The starting design is a 65-residue minibinder modelled against a rhodanese domain-containing protein from Pseudomonadota.

Target sequence: MRTLTLAALVLLCTGCTLHPTEVQKTPVRPDQAVVFDIDGTLTPRPRSIFTPREDAATAVRRFADQGYKIIYLSARVRSLQSGIPEWLAEHGFPEGSIHVPQSHADSADHAAFKTRILQRYQQNGWHFVAAYGDSSTDFEAYAAVGIDKSRVYALQRAGQSTCQPGPWRECLASWTEHLASLATPDMVSQ

Starting sequence: MDEIPKEDLERILKLLKKEHGDFDLKDAKVYFKDNLVVVKIGDKFFIIDGDEDFSEEEVRKIFGI

Predicted complex (target, then binder):
């Protein structure tokens, strides 16, 4: 049971599956979501895809524990996408919906791909209370779906002196510094 | 700054073996040019970073393989 449950959690961590032995935390915010890029946002830089940033999982869990839907929206190359559910589970990230390019067209224009995914969520009644990314294509997609820059946070890549340009509220050097802001739940729901 | 950490590369190769069939990891070769990173395993190519629009033939021409 426990080994199968862990394997099922890793294998089925695509956003809609409940485990038989777990009681799902009662949602507090039924139509509110937070968007997270992965590579460079939950990892220190785009090519460090297996090393989580310090406190990244803690920060995402705080949103999940408050009842927000978690959306992982990644432009990860197709050959490496299958490792994402296991990596998230391994490092203590909460369950969420995982979106990655599925076609050549998706991979050819990352901002357009991310925009289409987020538009589908909006068409289904979801509201984005915060969005996190590290690349200008993230910020382009967030702006394209109307996420105000006051709700967008940029992660500074390891080895860089600033964040990539875009409409964002703040350039974060780390999740650790951001956690103090998350201790006040009303900050995100502005 | 274009370097893939060794630990990450090792995990990438294990992932490719798990997903794409039985091959000896010692037979994997990694190619870097500009912003493109490709792993060759036997007759197969896997773009692991950069523009995925390149066909197998285009990859072979770019890297001379």
């Amino acid at each position: 049971m426990r080994t199968l449950t862990l394997a099922a959690l890793v294998l089925l961590c695509t956003g809609c599956t409940l485990h038989p032995t777990e009681v799902q935390k009662t949602p507090v915010r039924p139509d509110q979501a937070v968007v997270f890029d992965i590579d460079g946002t939950l990892t220190p830089r785009p090519r460090s895809i297996f090393t989580p940033r310090e406190d990244a999982a803690t920060a995402v869990r705080r949103f999940a524990d408050q009842g927000y839907k978690i959306i992982y929206l990644s432009a990860r190359v197709r050959s490496l996408q299958s490792g994402i559910p296991e990596w998230l589970a391994e490092h203590g990230f909460p369950e969420g919906s995982i979106h990655v390019p599925q076609s050549h067209a998706d991979s050819a224009d990352h901002a357009a791909f991310k925009t289409r995914i987020l538009q589908r969520y909006q068409q289904n009644g979801w509201h984005f209370v915060a969005a996190y990314g590290d690349s200008s294509t993230d910020f382009e997609a967030y702006a394209a779906v109307g996420i105000d820059k006051s709700r967008v946070y940029a992660l500074q890549r390891a080895g860089q002196s600033t964040c990539q340009p875009g409409p964002w509220r703040e350039c974060l050097a780390s999740w650790t510094e951001h956690l103090a802001s998350l201790a006040t739940p009303d900050m995100v729901s502005q | 700054m274009d370097e893939i950490p060794k630990e990450d590369l090792e995990r990438i190769l294990k992932l490719l073996k798990k997903e794409h069939g039985d091959f000896d990891l010692k037979d994997a070769k990694v190619y870097f040019k500009d912003n493109l990173v490709v792993v060759k395993i036997g007759d197969k190519f896997f773009i692991i970073d950069g523009d995925e629009d390149f066909s197998e033939e285009e990859v072979r021409k770019i890297f001379g393989i």

The binder's first helix lies across target Ile49, Phe50 and Leu80. Its third strand runs past target Ser79, and the following loop reaches target Arg78, His104 and Ser107. Residues not labelled as the target's belong to the binder. All structures and effects described here come from prediction, not experiment. Each round modifies the reference, the best design so far.

Round 1 puts phenylalanine in place of Leu15, which packs against target Leu80 and Gly83, and glutamate in place of Asp49, which rests on target Arg47 and forms a salt bridge with it. Predicted binding is unchanged, and the reference stays. The pose shifts: the ring adds target Phe50, while Glu49 keeps the bridge but loses the packing. Opposing effects may cancel.

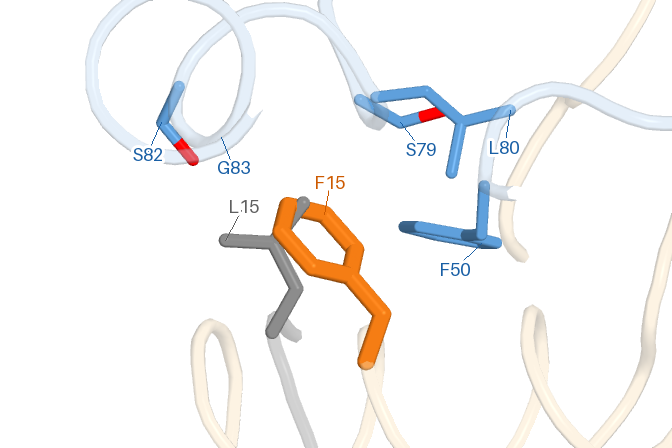
Phenylalanine in place of Leu15 near target Phe50, Leu80 and Gly83, with the old side chain gray, the new one orange and the target blue. Dashes in these pictures mark polar contacts in a single prediction; the discussion ignores those that don't recur across predictions.

Round 2 tests leucine in place of Phe46, which touches target Ser79, and tyrosine in place of Glu52, which contacts target Val77, pairs with target Arg78 and hydrogen-bonds to target Ser107. Computed binding goes down. Leu46 makes no lasting contact, and Tyr52 only grazes target Ser107. Either loss could be responsible.

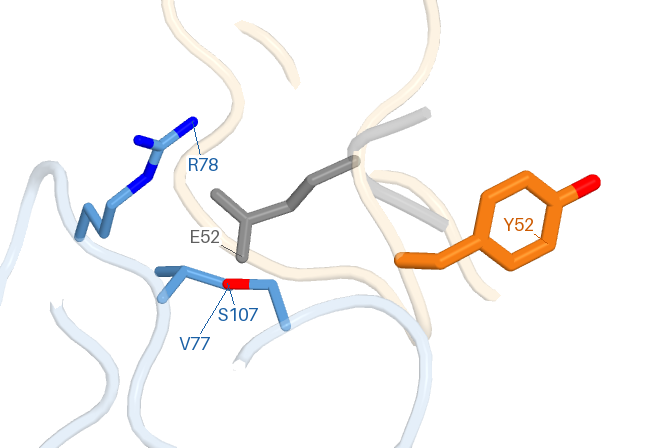
Tyrosine in place of Glu52, beside target Val77, Arg78 and Ser107.

Round 3 places lysine in place of Asp49, the partner of target Arg47. This is predicted to be severely damaging, and the binder has no reliable placement. Charge reversal probably turns an attraction into a repulsion.

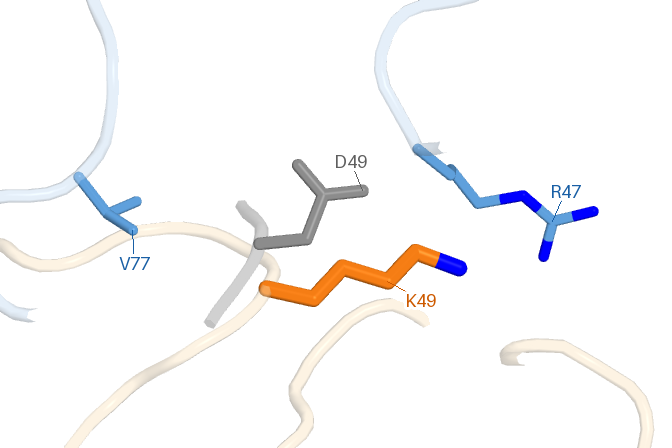
Lysine in place of Asp49, with target Arg47 and Val77.

Round 4 again uses phenylalanine in place of Leu15, over target Leu80 and Gly83, now with phenylalanine in place of Asp53, which hydrogen-bonds to target His104. Predicted binding is improved, and both enter the reference. Phe15 reaches target Phe50, and Phe53 packs against target Arg78, Ser103, His104 and Ser107. Arg11 trades a salt bridge with target Glu90 for new hydrogen bonds. The rings plausibly bury more surface, though neither is tested alone.

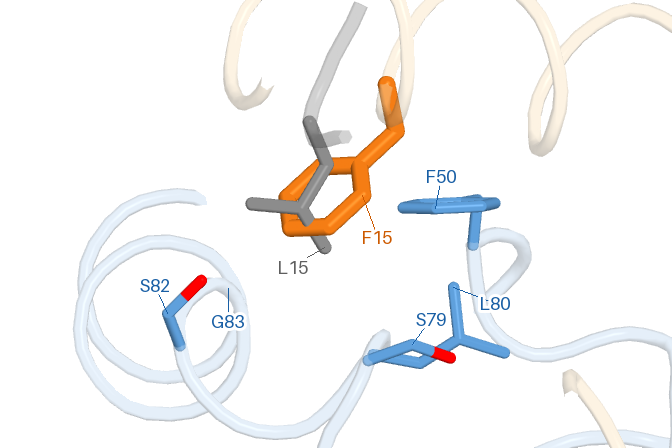
Phenylalanine in place of Leu15, among target Phe50, Leu80 and Gly83.

Round 5 tries glutamate in place of Arg11, which lies on target Phe50 and hydrogen-bonds to its backbone and to target Thr51. The predicted effect is negative. Glu11 retains the packing but neither bond, and its charge may be unwelcome near target Glu90.

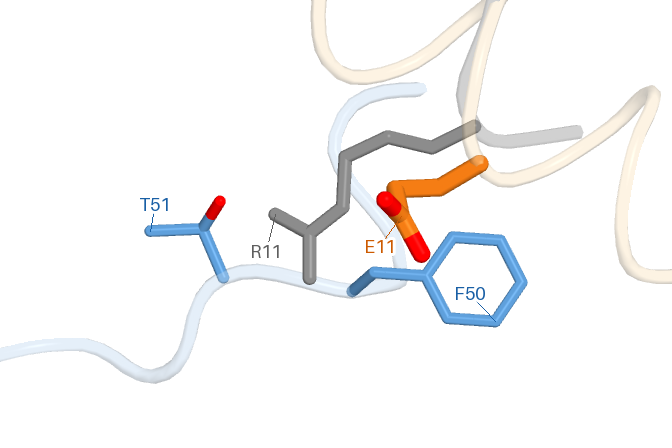
Glutamate in place of Arg11, next to target Phe50 and Thr51.

Round 6 puts tyrosine in place of Arg11, facing the same target Phe50 and Thr51. It is predicted to be tolerated, so Arg11 remains. Tyrosine also gives up both bonds, but covers target Ile49 and Phe50, while Asp8 bonds to their backbone. These gains may compensate in a way glutamate cannot.

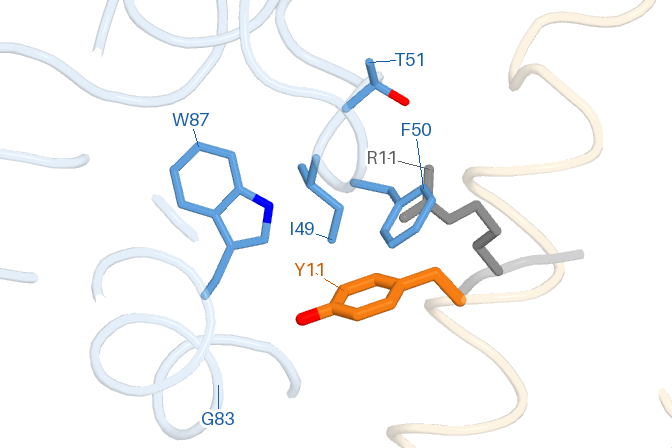
Tyrosine in place of Arg11, with target Ile49, Phe50 and Thr51.

Round 7 introduces aspartate in place of Glu52, which now touches target Val77 and Arg78 and bonds to the latter's backbone. Computed binding goes up, and Asp52 is carried forward. It keeps those contacts and adds a salt bridge and another backbone bond with target Arg78, plus a hydrogen bond to target Ser107. One methylene fewer seems to position the same charge better.

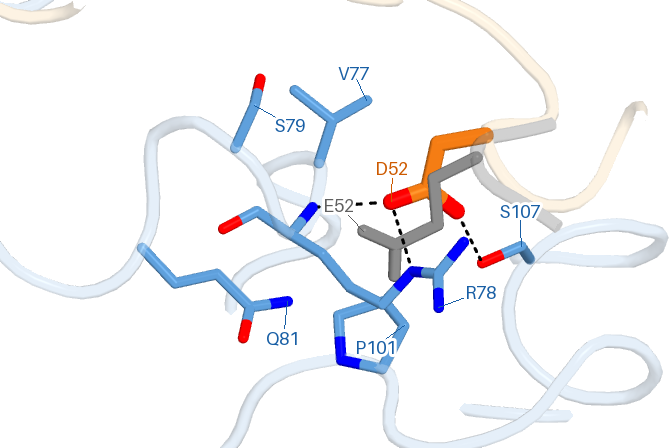
Aspartate in place of Glu52, near target Val77, Arg78 and Ser107.

Round 8 tests glutamate in place of Asp8, which touches and hydrogen-bonds to target Ser48. The substitution is predicted to diminish binding. Glu8 bonds instead to target Thr51 and the backbone of target Phe50. Losing the serine bond may matter, but the contacts offer no clear explanation.

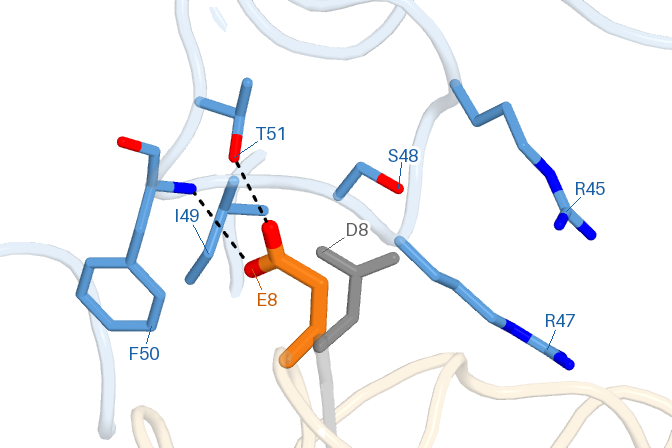
Glutamate in place of Asp8, alongside target Ser48, Phe50 and Thr51.

Round 9 places asparagine in place of Glu19, which hydrogen-bonds to target Ser82. Predicted binding is reduced. The shorter, neutral side chain hardly meets the serine, suggesting that this bond is worth keeping.

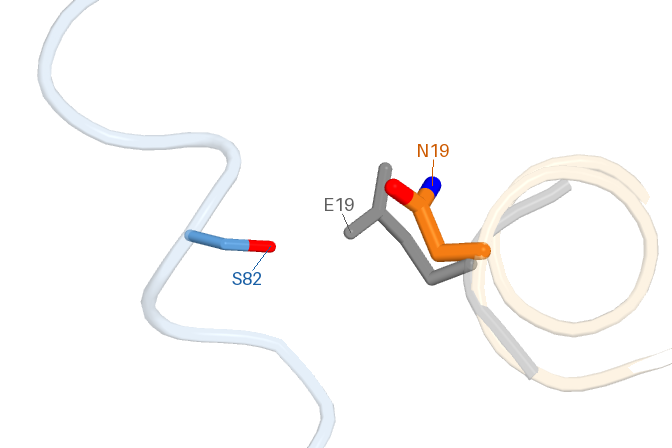
Asparagine in place of Glu19, opposite target Ser82.

Round 10 combines asparagine in place of Phe15, which covers target Phe50, Leu80 and Gly83, with lysine in place of Glu19, the partner of target Ser82. Computed binding falls sharply, and no dependable pose emerges. Putting a polar group on the hydrophobic patch and removing a hydrogen-bond acceptor could both contribute.

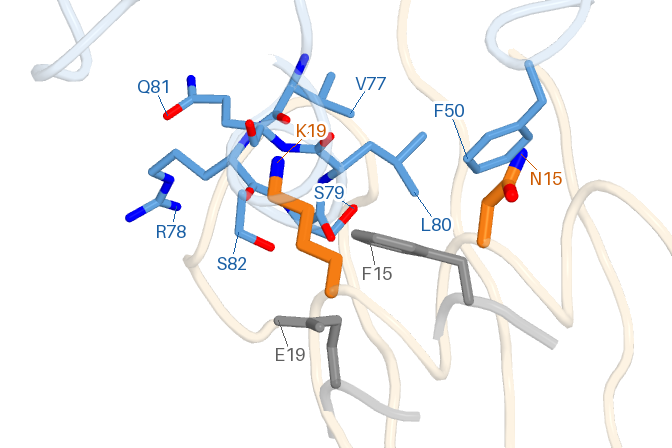
Asparagine in place of Phe15 and lysine in place of Glu19, overlaid on the reference pose near target Phe50, Leu80 and Ser82.

Round 11 pairs threonine in place of Ile47, whose backbone bonds to target Ser79, with glutamate in place of Asp51, which touches target Ser107. The pair is predicted to boost binding and joins the reference. Thr47 keeps the backbone bond, while Glu51 hydrogen-bonds to target His104 and packs against it and target Ala108. The longer reach is a plausible cause, but threonine's share is unknown.

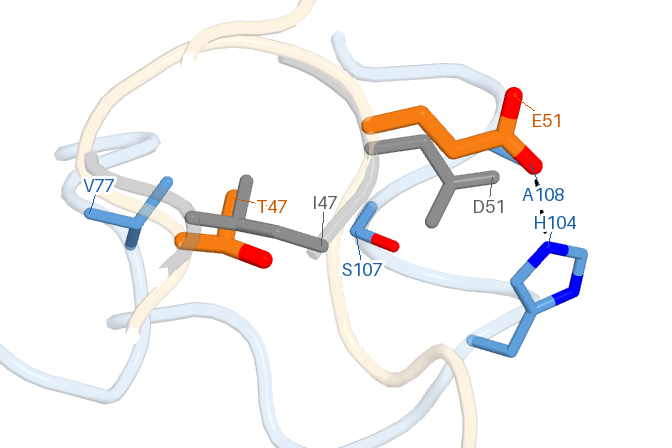
Glutamate in place of Asp51 and threonine in place of Ile47, with target Val77, His104, Ser107 and Ala108.

Round 12 puts threonine in place of Pro5, which has no stable target contact, and glutamate in place of Asp8, bonded to target Ser48. The predicted effect is neutral, and neither is retained. Thr5 merely brushes target Arg45. Unlike in round 8, Glu8 keeps the serine bond and forms a salt bridge with target Arg45, which may explain why it is tolerated here.

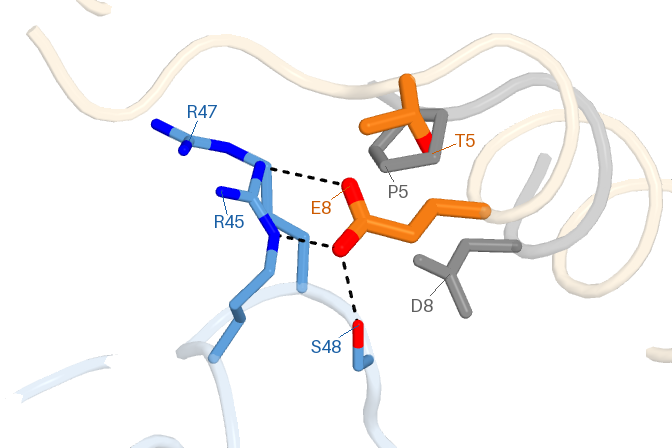
Glutamate in place of Asp8 and threonine in place of Pro5, near target Arg45, Arg47 and Ser48.

Round 13 tries tyrosine in place of Ile12, which packs against target Phe50 and Leu80, and tyrosine in place of Glu19, bonded to target Ser82. The pair is predicted to be damaging. Tyr12 adds target Ile49 and a bond to the backbone of target Arg47, and Tyr19 bonds to target Glu86. However, the bonds to target Ser82 and Thr51 disappear, perhaps because the bulky rings nudge the helix.

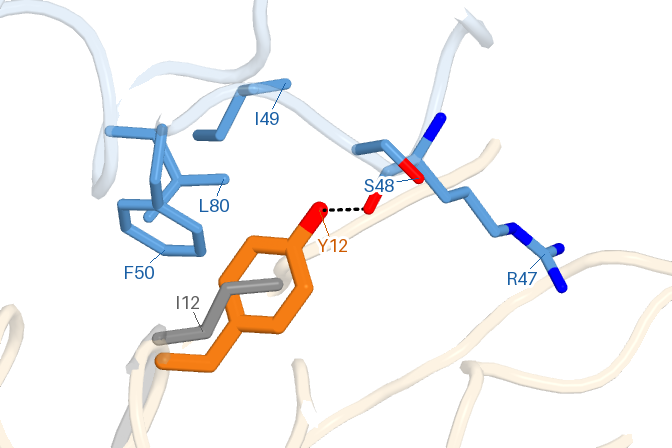
Tyrosine in place of Ile12, among target Arg47, Ile49, Phe50 and Leu80.

Round 14 tests isoleucine in place of Leu16, which lightly touches target Ser79 and Leu80, and leucine in place of Glu51, which contacts target His104 and Ala108. The predicted effect is strongly negative, with no trustworthy pose. Leucine cannot hydrogen-bond to the histidine, and a beta-branched residue may disturb the helix, but the two effects cannot be separated.

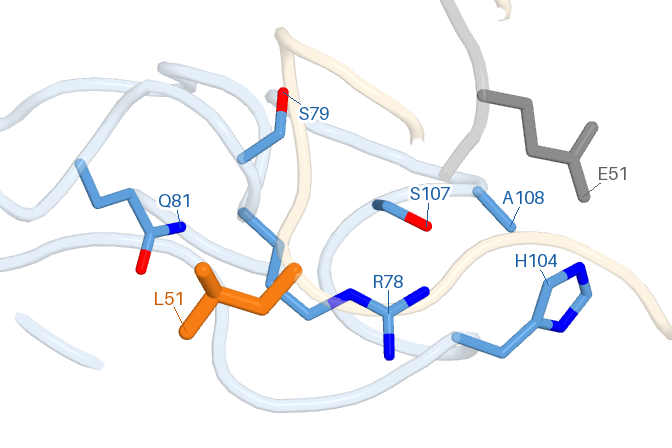
Leucine in place of Glu51, overlaid on the reference pose beside target His104, Ser107 and Ala108.

Round 15 uses valine in place of Ile12, which sits on target Phe50 and Leu80, and tyrosine in place of Gly50, which skims target Val77. Predicted binding is greatly reduced, and the binder's position is uncertain. Valine may underfill the patch, or tyrosine may crowd a turn that needs glycine's flexibility.

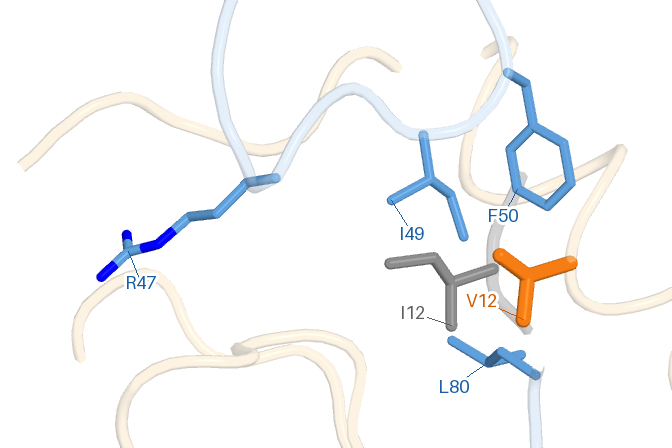
Valine in place of Ile12, with target Ile49, Phe50 and Leu80.

Round 16 puts threonine in place of Asp8, bonded to target Ser48, and isoleucine in place of Asp49, paired with target Arg47. Computed binding goes down. Thr8 touches target Phe50 and Ile49 of the binder still packs against target Arg47, but the serine bond and salt bridge are gone. Packing apparently does not replace them.

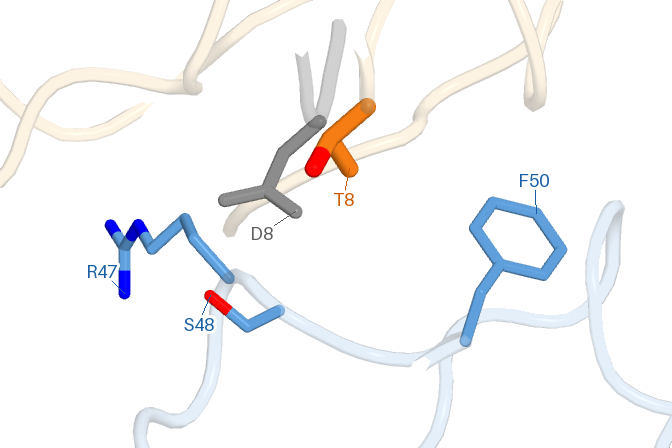
Threonine in place of Asp8, near target Arg47, Ser48 and Phe50.

The best design is the reference from round 11, carrying Phe15, Thr47, Glu51, Asp52 and Phe53. Its predicted binding is greatly improved over the start, and its interface is modelled with confidence.

Final sequence: MDEIPKEDLERILKFLKKEHGDFDLKDAKVYFKDNLVVVKIGDKFFTIDGEDFFSEEEVRKIFGI

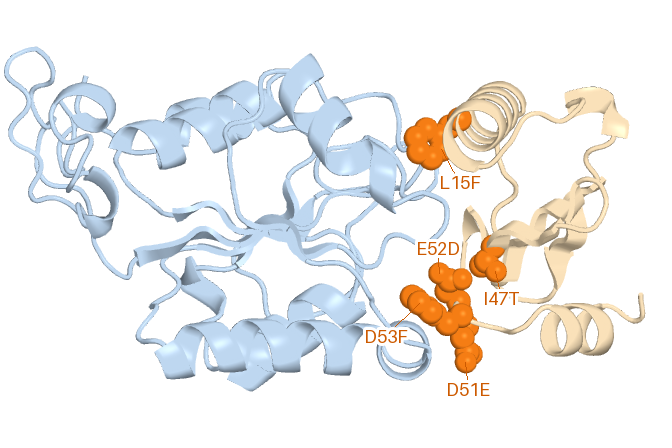
The final complex, with the target pale blue, the binder pale orange and the side chains that differ from the start as orange spheres.

For this target, the predictions favor hydrophobic cover over target Phe50 and Leu80, supplied by Ile12, Phe15 and Ile48, with arginine or tyrosine at binder position 11. They also favor a strand that bonds to target Ser79 through its backbone, and an aromatic ring at binder position 53 against target Arg78 and His104.

Around these, the favored side chains are acids of suitable length: Asp8 for target Ser48, Glu19 for target Ser82, Asp49 for target Arg47, Glu51 for target His104 and Asp52 for target Arg78. The clearest things to avoid are lysine at binder position 49, glutamate at 11 and asparagine at 19. Paired substitutions also caution, less directly, against a small polar residue at 15, resizing Ile12, enlarging Gly50 and exchanging the interface acids for hydrophobic or aromatic side chains.